Mutating a minibinder against a fungal kinase-domain protein

Target, a fungal-type protein kinase domain-containing protein from Agaricomycetes (possibly one domain of it): MPYDPTIQTEAQYVDNLGSSATEDKFHATYNGILAHWFPTSRGYIIDHQEPEYIIVRHAGGYRNPLLIVELKRPSKWTAAGQNEVLDDLQTYIEGQFKPTQYNTIYGVGGIGLYWMVCKMEKSGGPQPTLVLDWQNNIASDASYTQFQTIANLVYNII

Starting binder, 64 residues: SKPGKDMTPEEKAEVRAKFQAKTEYFKGMIRAYAENKGIPESEMLKDIAEVKAYLQKKLEKALQ

Modelled complex:
């Protein structure tokens, strides 16, 4: 099932800005997508604490971070930028292991509309584990299906 | 982790070693990316330089 047409229209708008677009131009697209999967009606809060998004689930009186999103501008679609996103995700996820009760935190890296997913566990090694390799256009129908799989993994964190 | 001002010289040396190892790891990842895509390493020199600068900046911040 595709994303709402408004989300798709916003994604097309930012795609048309080209490779010189700044990171902030992508916040609305990512906000819409994250709100679709992690709505407050299901106990989630999207905490945008620049530079990253922290998806939090409130349950049983606890505030549990469980997904971190890090964005970079499209001009970072390079080998260096891909490694920098992963490094930033590692740093931010590690910073949330103390606040969260969960043993697993997922990371979404975005470079413009390109996206990937990794995860880390408290008991695991220091390197994030790849869950979904880089995909083009997070707002696409194909990406909707892939994110649905990712969202189900996140919903099942306990 | 503690601020750099509260670190012993030995703790600072360990942090520098960690960032040096991470630098070599990312250089290796960039070379592997280039091999996988059939890109000559000479075309990846800007990426390698960028990653080194990125990690040097993070090291400097960690030691403050």
């Amino acid at each position: 099932m595709p994303y709402d047409p408004t989300i798709q229209t916003e994604a097309q708008y930012v795609d048309n800005l080209g490779s010189s677009a700044t990171e902030d131009k992508f916040h609305a697209t990512y906000n819409g997508i994250l709100a679709h999967w992690f709505p407050t009606s299901r106990g989630y809060i999207i905490d945008h604490q620049e530079p990253e998004y922290i998806i939090v689930r409130h349950a049983g009186g606890y505030r549990n971070p469980l997904l971190i999103v890090e964005l970079k501008r499209p001009s970072k679609w390079t080998a260096a930028g891909q490694n920098e996103v992963l490094d930033d995700l590692q740093t931010y996820i590690e910073g949330q292991f103390k606040p969260t009760q969960y043993n697993t935190i997922y990371g979404v890296g975005g470079i413009g509309l390109y996206w990937m997913v990794c995860k880390m566990e408290k008991s695991g090694g220091p390197q994030p584990t790849l869950v979904l390799d880089w995909q083009n256009n997070i707002a696409s129908d194909a990406s909707y299906t892939q994110f649905q799989t990712i969202a189900n993994l996140v919903y099942n964190i306990i | 982790s503690k601020p750099g001002k509260d670190m012993t010289p030995e703790e600072k040396a360990e942090v520098r070693a960690k960032f040096q190892a991470k630098t070599e790891y990312f250089k290796g990842m960039i070379r592997a990316y280039a091999e996988n895509k059939g890109i000559p390493e000479s075309e990846m020199l800007k990426d390698i330089a960028e990653v080194k600068a990125y990690l040097q900046k993070k090291l400097e911040k960690a030691l403050q």

The site centers on a helical stretch of the target, running from small Ala79 and Ala80 past Asn83 to acidic Glu84, Asp87 and Asp88. The binder meets it with Lys22, Phe26, Ile30 and Tyr33 from its first helix, and Asp47, Glu50, Val51, Tyr54 and Lys58 from its second. Every residue named here with a number above 64 belongs to the target.

All structures and binding effects are model predictions, so experiments might show something different. Each round mutates the template, meaning the best design so far, and is compared with it.

1. Q: If we mutate lysine 58 to glutamine, should we expect the binder to improve? A: No, expect a large decline. Lys58, on the second helix, forms salt bridges with target Asp87 and Asp88 and a hydrogen bond to Thr91. Neutral glutamine cannot form salt bridges, which may be why the variant has no reliable modelled position on the target. Lysine stays.

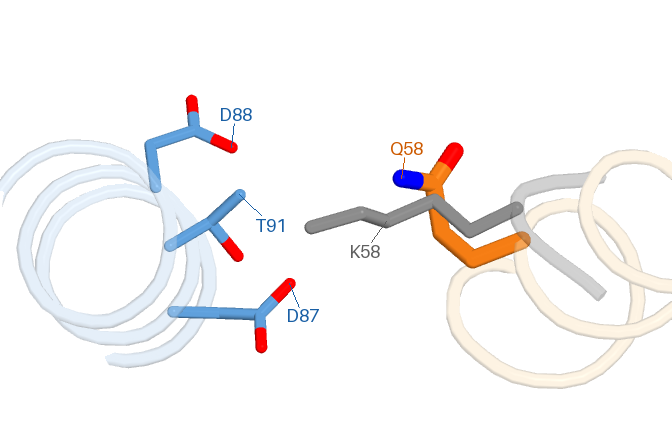
Lysine 58 to glutamine near target Asp87, Asp88 and Thr91, with the old side chain gray, the new one orange and target residues blue. Each close-up shows one of several predicted models, with close polar atoms joined by dashes; the text goes by what most predictions agree on, which may be fewer bonds.

2. Q: Would tyrosine 33 to phenylalanine hurt how this binder sticks to the target? A: No, likely no real effect is the prediction. Either ring rests against target Ala79 from the first helix, suggesting that the hydroxyl adds little. Elsewhere, Lys22 gains packing against Asp87, while Asp47 loses its hydrogen bonds to the target backbone and Val51 leaves Ala80. The template keeps tyrosine.

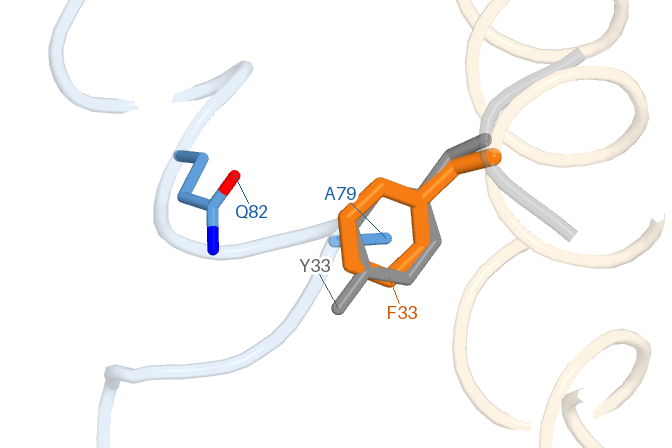
Tyrosine 33 to phenylalanine, with target Ala79 and Gln82.

3. Q: Does combining aspartate 47 to glutamate, glutamate 50 to aspartate and tyrosine 54 to valine do anything to binding? A: Yes, predicted binding weakens sharply. In the template, Asp47 hydrogen-bonds to the backbone of target Ala79 and Ala80, Glu50 pairs with Lys76, and Tyr54 lies against Glu84 and Asp87 while hydrogen-bonding to Asp87 and Asp88. The variant cannot be placed with confidence and is dropped. Losing the ring is a plausible cause, but no mutation is isolated.

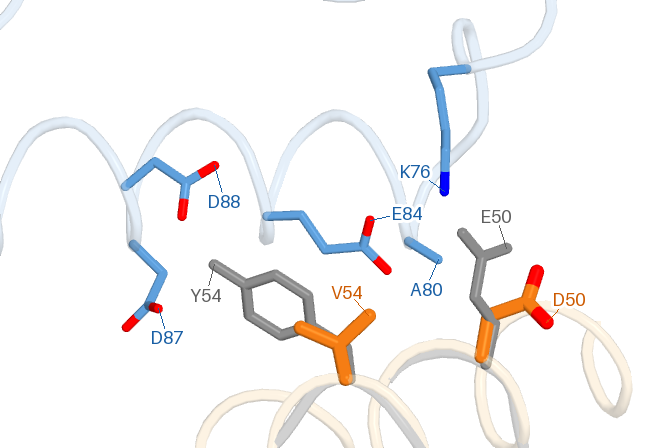
Tyrosine 54 to valine and glutamate 50 to aspartate, overlaid on the template's pose, with target Lys76, Ala80, Glu84, Asp87 and Asp88.

4. Q: Is binding preserved when lysine 58 goes to histidine? A: No, it is predicted to fall. Histidine is shorter and mostly uncharged, so it probably replaces lysine poorly beside target Asp87 and Asp88. The variant's position is uncertain, and the template is unchanged.

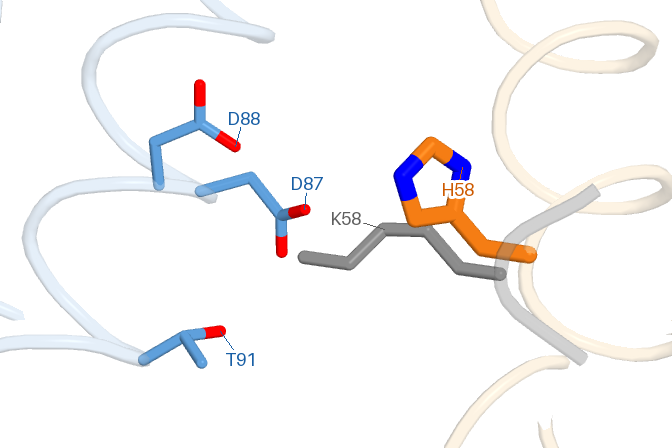
Lysine 58 to histidine, with target Asp87, Asp88 and Thr91.

5. Q: If we introduce aspartate 47 to phenylalanine, glutamate 50 to asparagine and tyrosine 54 to lysine, should we expect improvement? A: No, expect a steep decline. The set removes the carboxylates that meet the target backbone and Lys76, along with the ring against Glu84 and Asp87. No dependable complex emerges to separate these effects, and all are discarded.

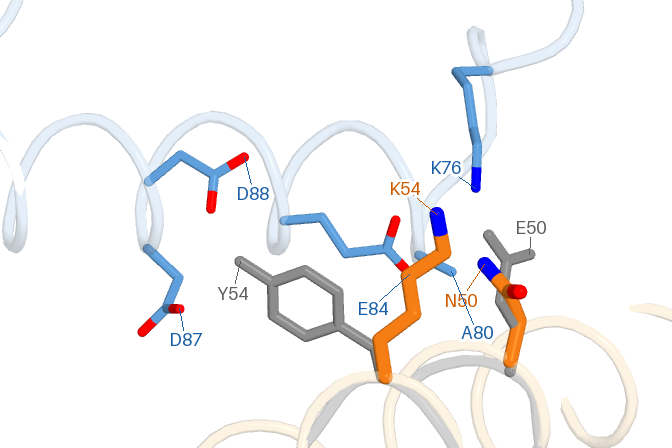
Tyrosine 54 to lysine and glutamate 50 to asparagine, overlaid on the template's pose, with target Lys76, Ala80, Glu84, Asp87 and Asp88.

6. Q: Would methionine 29 to arginine hurt binding? A: No, it is predicted to help. Met29, on the first helix, only grazes target Asn83, whereas arginine lies along it and hydrogen-bonds to it. Lys22 also gains packing against Asp87, and Asp47 against Ala79. A long polar side chain seems to suit this polar neighbor, and Arg29 enters the template.

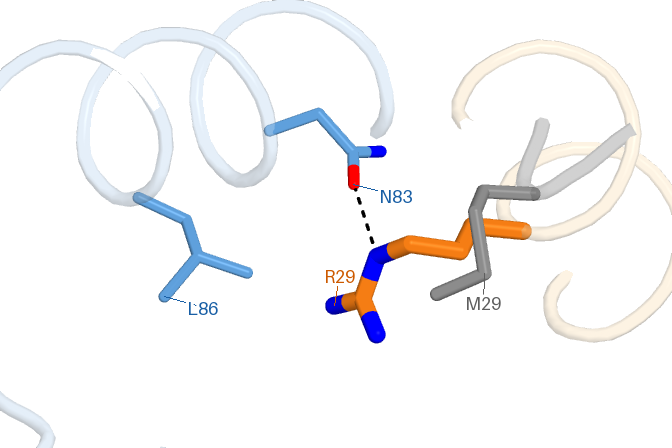
Methionine 29 to arginine, with target Asn83 and Leu86.

7. Q: Does arginine 29 to aspartate, with aspartate 47 to serine and glutamate 50 to glutamine, change binding? A: Yes, it weakens greatly in the model. The template's links to target Asn83, the Ala79 and Ala80 backbone, and Lys76 are all at stake, and Asp29 adds negative charge near an acidic surface. With no trustworthy arrangement to inspect, the cause stays open. The template stands.

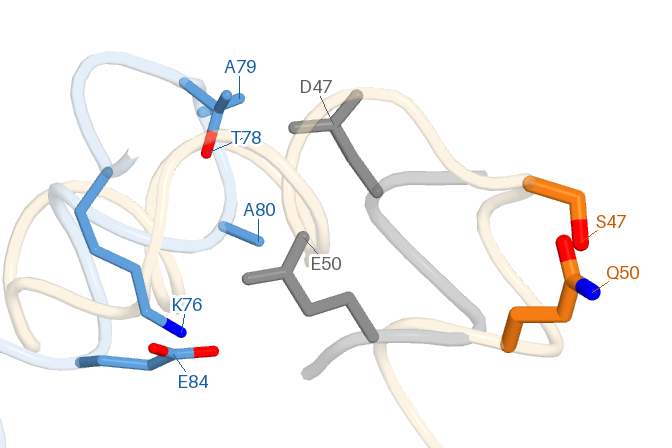
Glutamate 50 to glutamine and aspartate 47 to serine, overlaid on the template's pose, with target Lys76, Thr78, Ala79, Ala80 and Glu84.

8. Q: Is binding preserved with tyrosine 25 to threonine, isoleucine 30 to glutamine and tyrosine 33 to glutamine? A: No, the predicted loss is large. Tyr25 rests against target Gln127, while Ile30 and Tyr33 cover Ala79. Smaller or more polar replacements probably strip nonpolar packing from the first helix, though their shares of the loss are unknown. The variant finds no clear fit and is set aside.

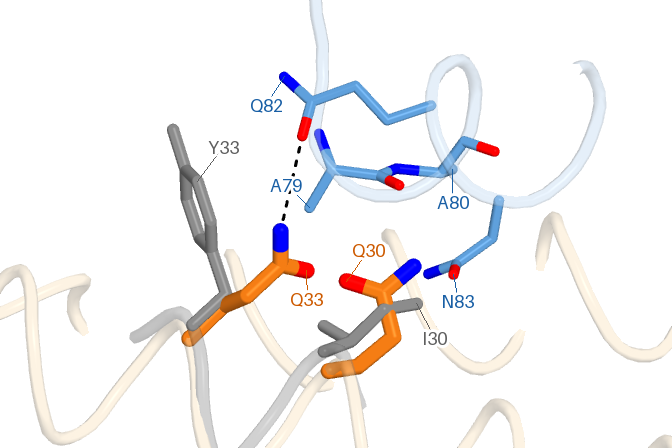
Isoleucine 30 and tyrosine 33 to glutamine, with target Ala79, Ala80, Gln82 and Asn83.

9. Q: If we introduce lysine 58 to histidine with Arg29 present, should we expect improvement? A: No, expect no meaningful change. His58 only brushes target Asp87 and Asp88, but Lys22 now hydrogen-bonds to Thr91, Phe26 reaches Leu86, and Tyr54 bonds to Lys72 in place of Glu84 and Asp87. These shifts may compensate, although Ile30 leaves Ala79. Comparison with round 4 suggests that a mutation's cost depends on its background. Lys58 remains.

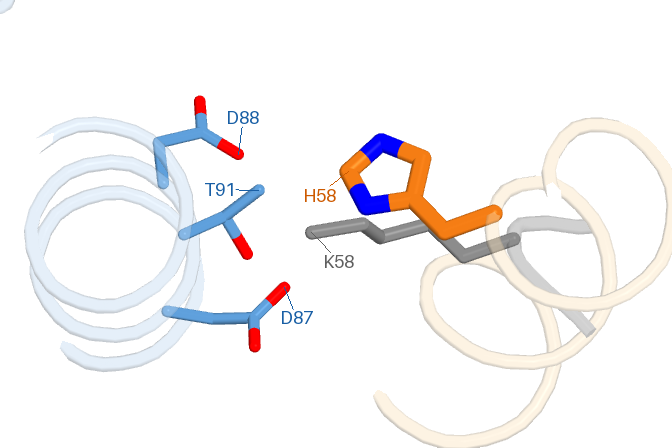
Lysine 58 to histidine in the Arg29 template, with target Asp87, Asp88 and Thr91.

10. Q: Would tyrosine 54 to lysine, on its own, hurt binding? A: Yes, it is predicted to hurt. A positive charge looks attractive beside target Glu84, Asp87 and Asp88, yet the modelled placement becomes unreliable. A flexible chain apparently cannot replace a flat ring that both packs and hydrogen-bonds. Tyrosine is retained.

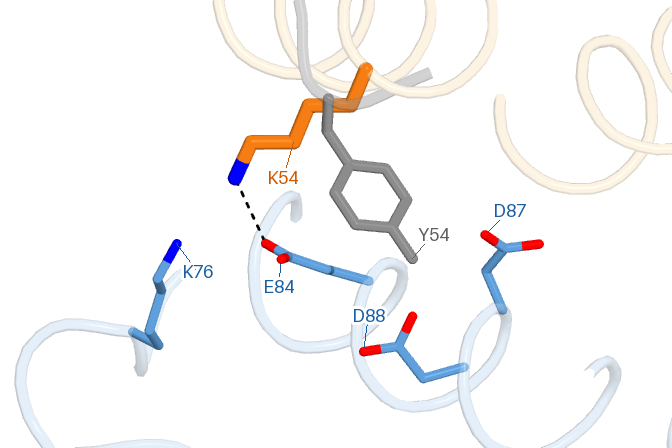
Tyrosine 54 to lysine, with target Lys76, Glu84, Asp87 and Asp88.

11. Q: Does aspartate 47 to leucine do anything to binding? A: Yes, it weakens predicted binding. Leucine still touches target Ala79 but cannot hydrogen-bond to the backbone there. Ile30 also leaves Ala79, and Glu50 loses Lys76, despite new contacts from Lys18 to Glu94 and Tyr25 to Leu86 and Pro128. Since round 2 loses the backbone bonds without penalty, the wider rearrangement may matter too. Asp47 stays.

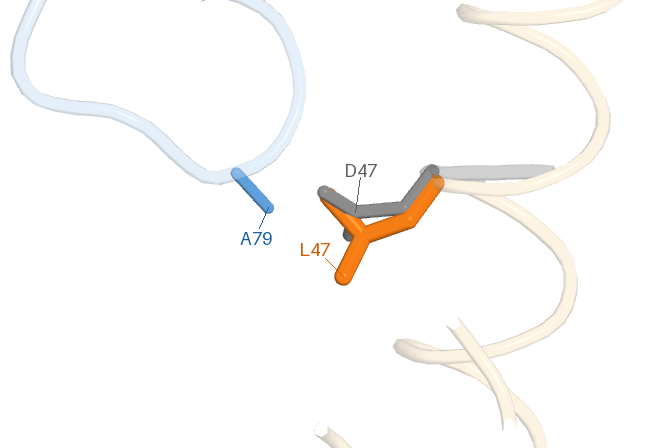
Aspartate 47 to leucine beside target Ala79, with the old binder overlaid on the new pose.

12. Q: Is binding preserved in the lysine 58 to isoleucine variant? A: No, it is much reduced in the prediction. Isoleucine offers neither charge nor hydrogen bonding to target Asp87, Asp88 and Thr91, probably a poor match for such polar partners. The model cannot settle on a complex, and lysine is kept.

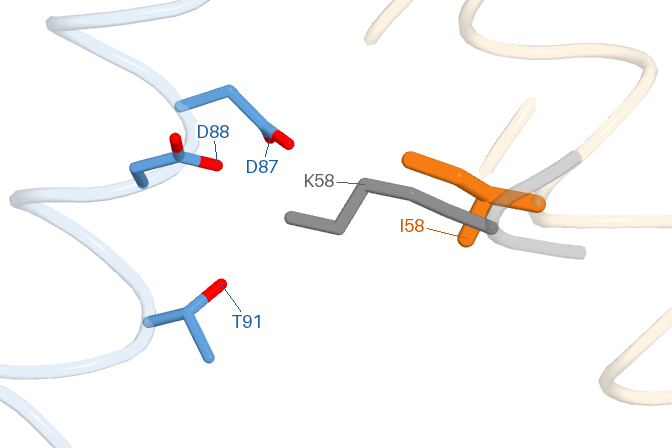
Lysine 58 to isoleucine, with target Asp87, Asp88 and Thr91.

13. Q: If we mutate lysine 22 to histidine, should we expect improvement? A: No, expect a large drop. Lys22 reaches from the first helix to lie against target Asp87 and form a salt bridge. Histidine likely lacks the reach and charge to do so, and the variant's docking is uncertain. It is not carried forward.

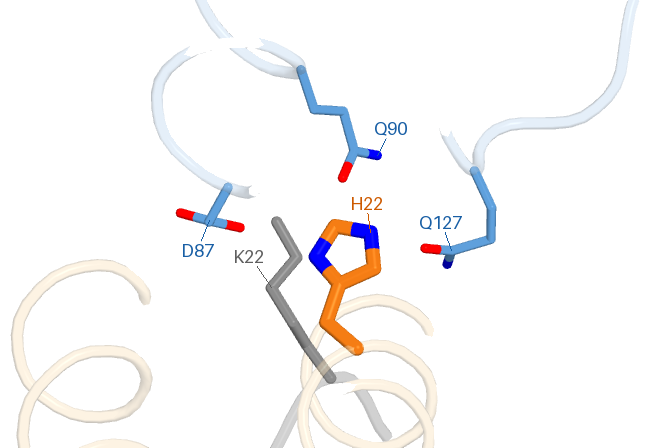
Lysine 22 to histidine, with target Asp87, Gln90 and Gln127.

14. Q: Would arginine 29 to glutamine hurt binding? A: No, the model shows no real effect. Glutamine gives up the hydrogen bond to target Asn83 and hardly meets that residue. Tyr25 also leaves Gln127, while Glu50 gains packing against Glu84. The Asn83 bond therefore seems insufficient to explain round 6, and the contacts do not say why glutamine does as well. Arginine stays.

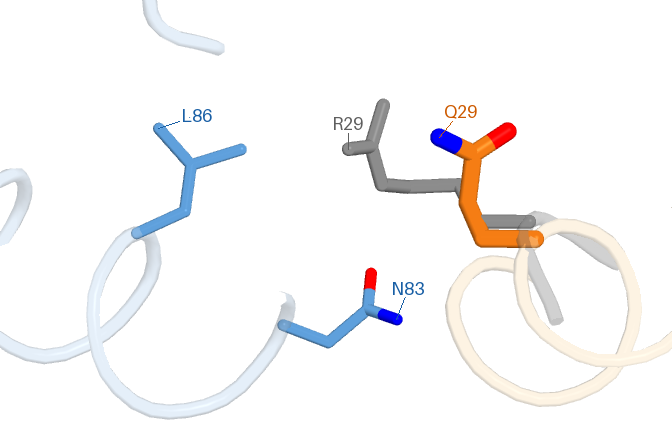
Arginine 29 to glutamine, with target Asn83 and Leu86.

15. Q: Does tyrosine 54 to histidine do anything to binding? A: Yes, it strengthens predicted binding greatly. The smaller ring still lies against target Glu84 and Asp87 and hydrogen-bonds to Asp87, though no longer to Asp88 or the Glu84 backbone. Phe26 and Arg29 now reach Leu86, while Glu50 loses its salt bridge to Lys76. A compact polar ring may let the first helix seat better. His54 joins the template.

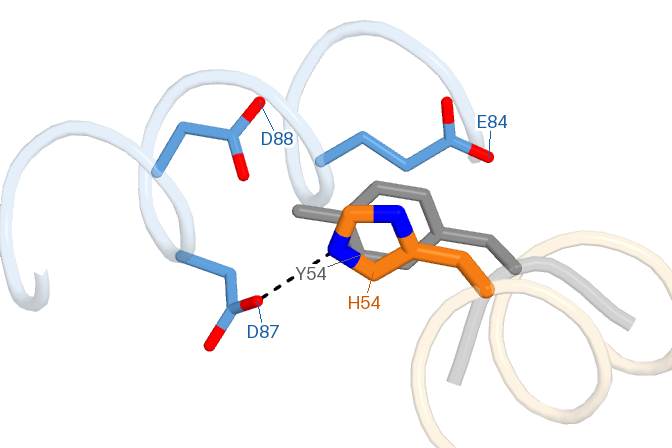
Tyrosine 54 to histidine, with target Glu84, Asp87 and Asp88.

16. Q: Is binding preserved with phenylalanine 26 to tyrosine, glutamate 50 to aspartate and histidine 54 to tyrosine? A: It is predicted to be preserved and improved. Tyr26 still covers target Asn83 and Asp87, giving up Leu86 but adding a hydrogen bond to Asp87. Shorter Asp50 has little contact with Ala80 or Glu84, perhaps easing repulsion from the latter. The restored Tyr54 hydrogen-bonds to Lys72 and Asp88 and lies against Glu84 and Asp88, while Asp47 bonds to the Ala79 and Ala80 backbone. No single mutation can take the credit, and all three enter the template.

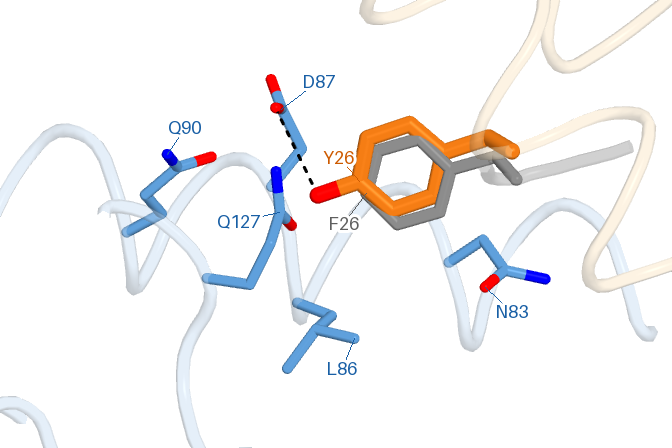
Phenylalanine 26 to tyrosine, with target Asn83, Leu86, Asp87, Gln90 and Gln127.

17. Q: If we introduce tyrosine 25 to arginine, tyrosine 26 to methionine and aspartate 47 to phenylalanine, should we expect improvement? A: No, expect a severe decline. The set removes the rings against target Gln127, Asn83 and Asp87, as well as the carboxylate that meets the backbone. Any of these could account for the lack of a credible complex. The template holds.

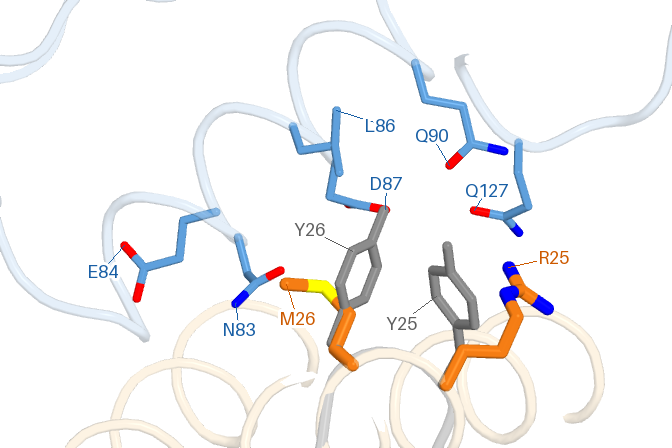
Tyrosine 26 to methionine and tyrosine 25 to arginine, overlaid on the template's pose, with target Asn83, Glu84, Leu86, Asp87, Gln90 and Gln127.

18. Q: Would tyrosine 25 to glutamine, tyrosine 26 to asparagine and tyrosine 54 to arginine hurt binding? A: Yes, they are predicted to hurt badly. The replacements can hydrogen-bond, but presumably cannot reproduce the rings' packing against target Gln127, Asn83, Asp87, Glu84 and Asp88. Their separate effects are unknown, the placement is doubtful, and none is kept.

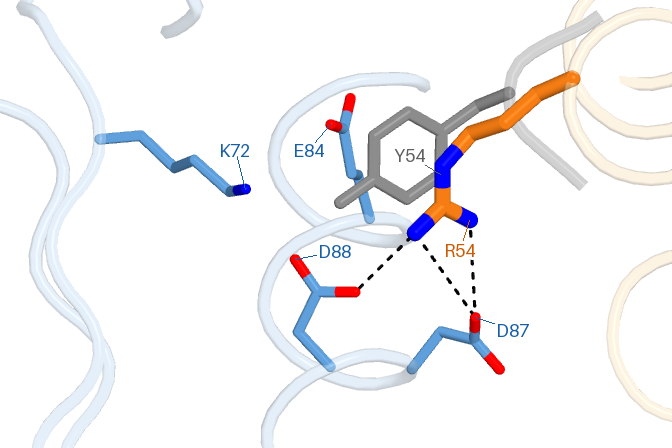
Tyrosine 54 to arginine, with target Lys72, Glu84, Asp87 and Asp88.

The best design comes from round 16: SKPGKDMTPEEKAEVRAKFQAKTEYYKGRIRAYAENKGIPESEMLKDIADVKAYLQKKLEKALQ

It differs from the start by phenylalanine 26 to tyrosine, methionine 29 to arginine and glutamate 50 to aspartate. Its interface is modelled with confidence, and its predicted binding is far better.

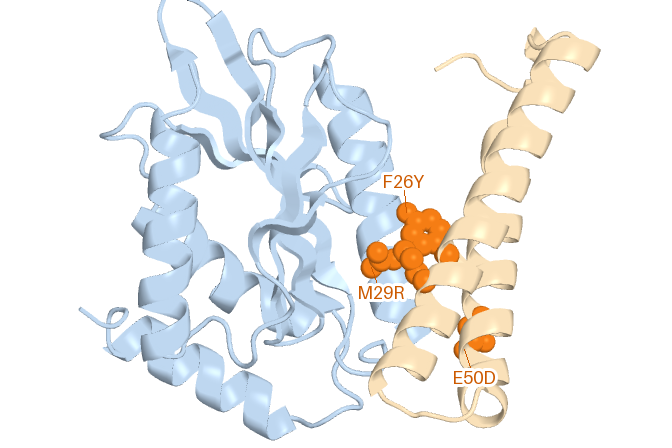
The final complex, with the target pale blue, the binder pale orange and side chains that differ from the start as orange spheres.

What does this target want? The predictions favor long, positive side chains at binder positions 22 and 58, facing target Asp87 and Asp88, with a hydrogen-bonding ring at 54. That ring can be histidine or, alongside Tyr26 and Asp50, tyrosine. They also favor Asp47 at the backbone of Ala79 and Ala80, and arginine or glutamine at 29 near Asn83. Rings at 25 and 26 and nonpolar cover for Ala79 from 30 and 33 look useful, though that evidence comes mostly from combined mutations. The salt bridge from 50 to Lys76 appears dispensable.

The predictions argue against histidine at 22, leucine at 47, lysine at 54, and glutamine or isoleucine at 58, where histidine is tolerated only with Arg29 present. Even on this acidic surface, they do not favor trading a well-placed ring for a positive charge.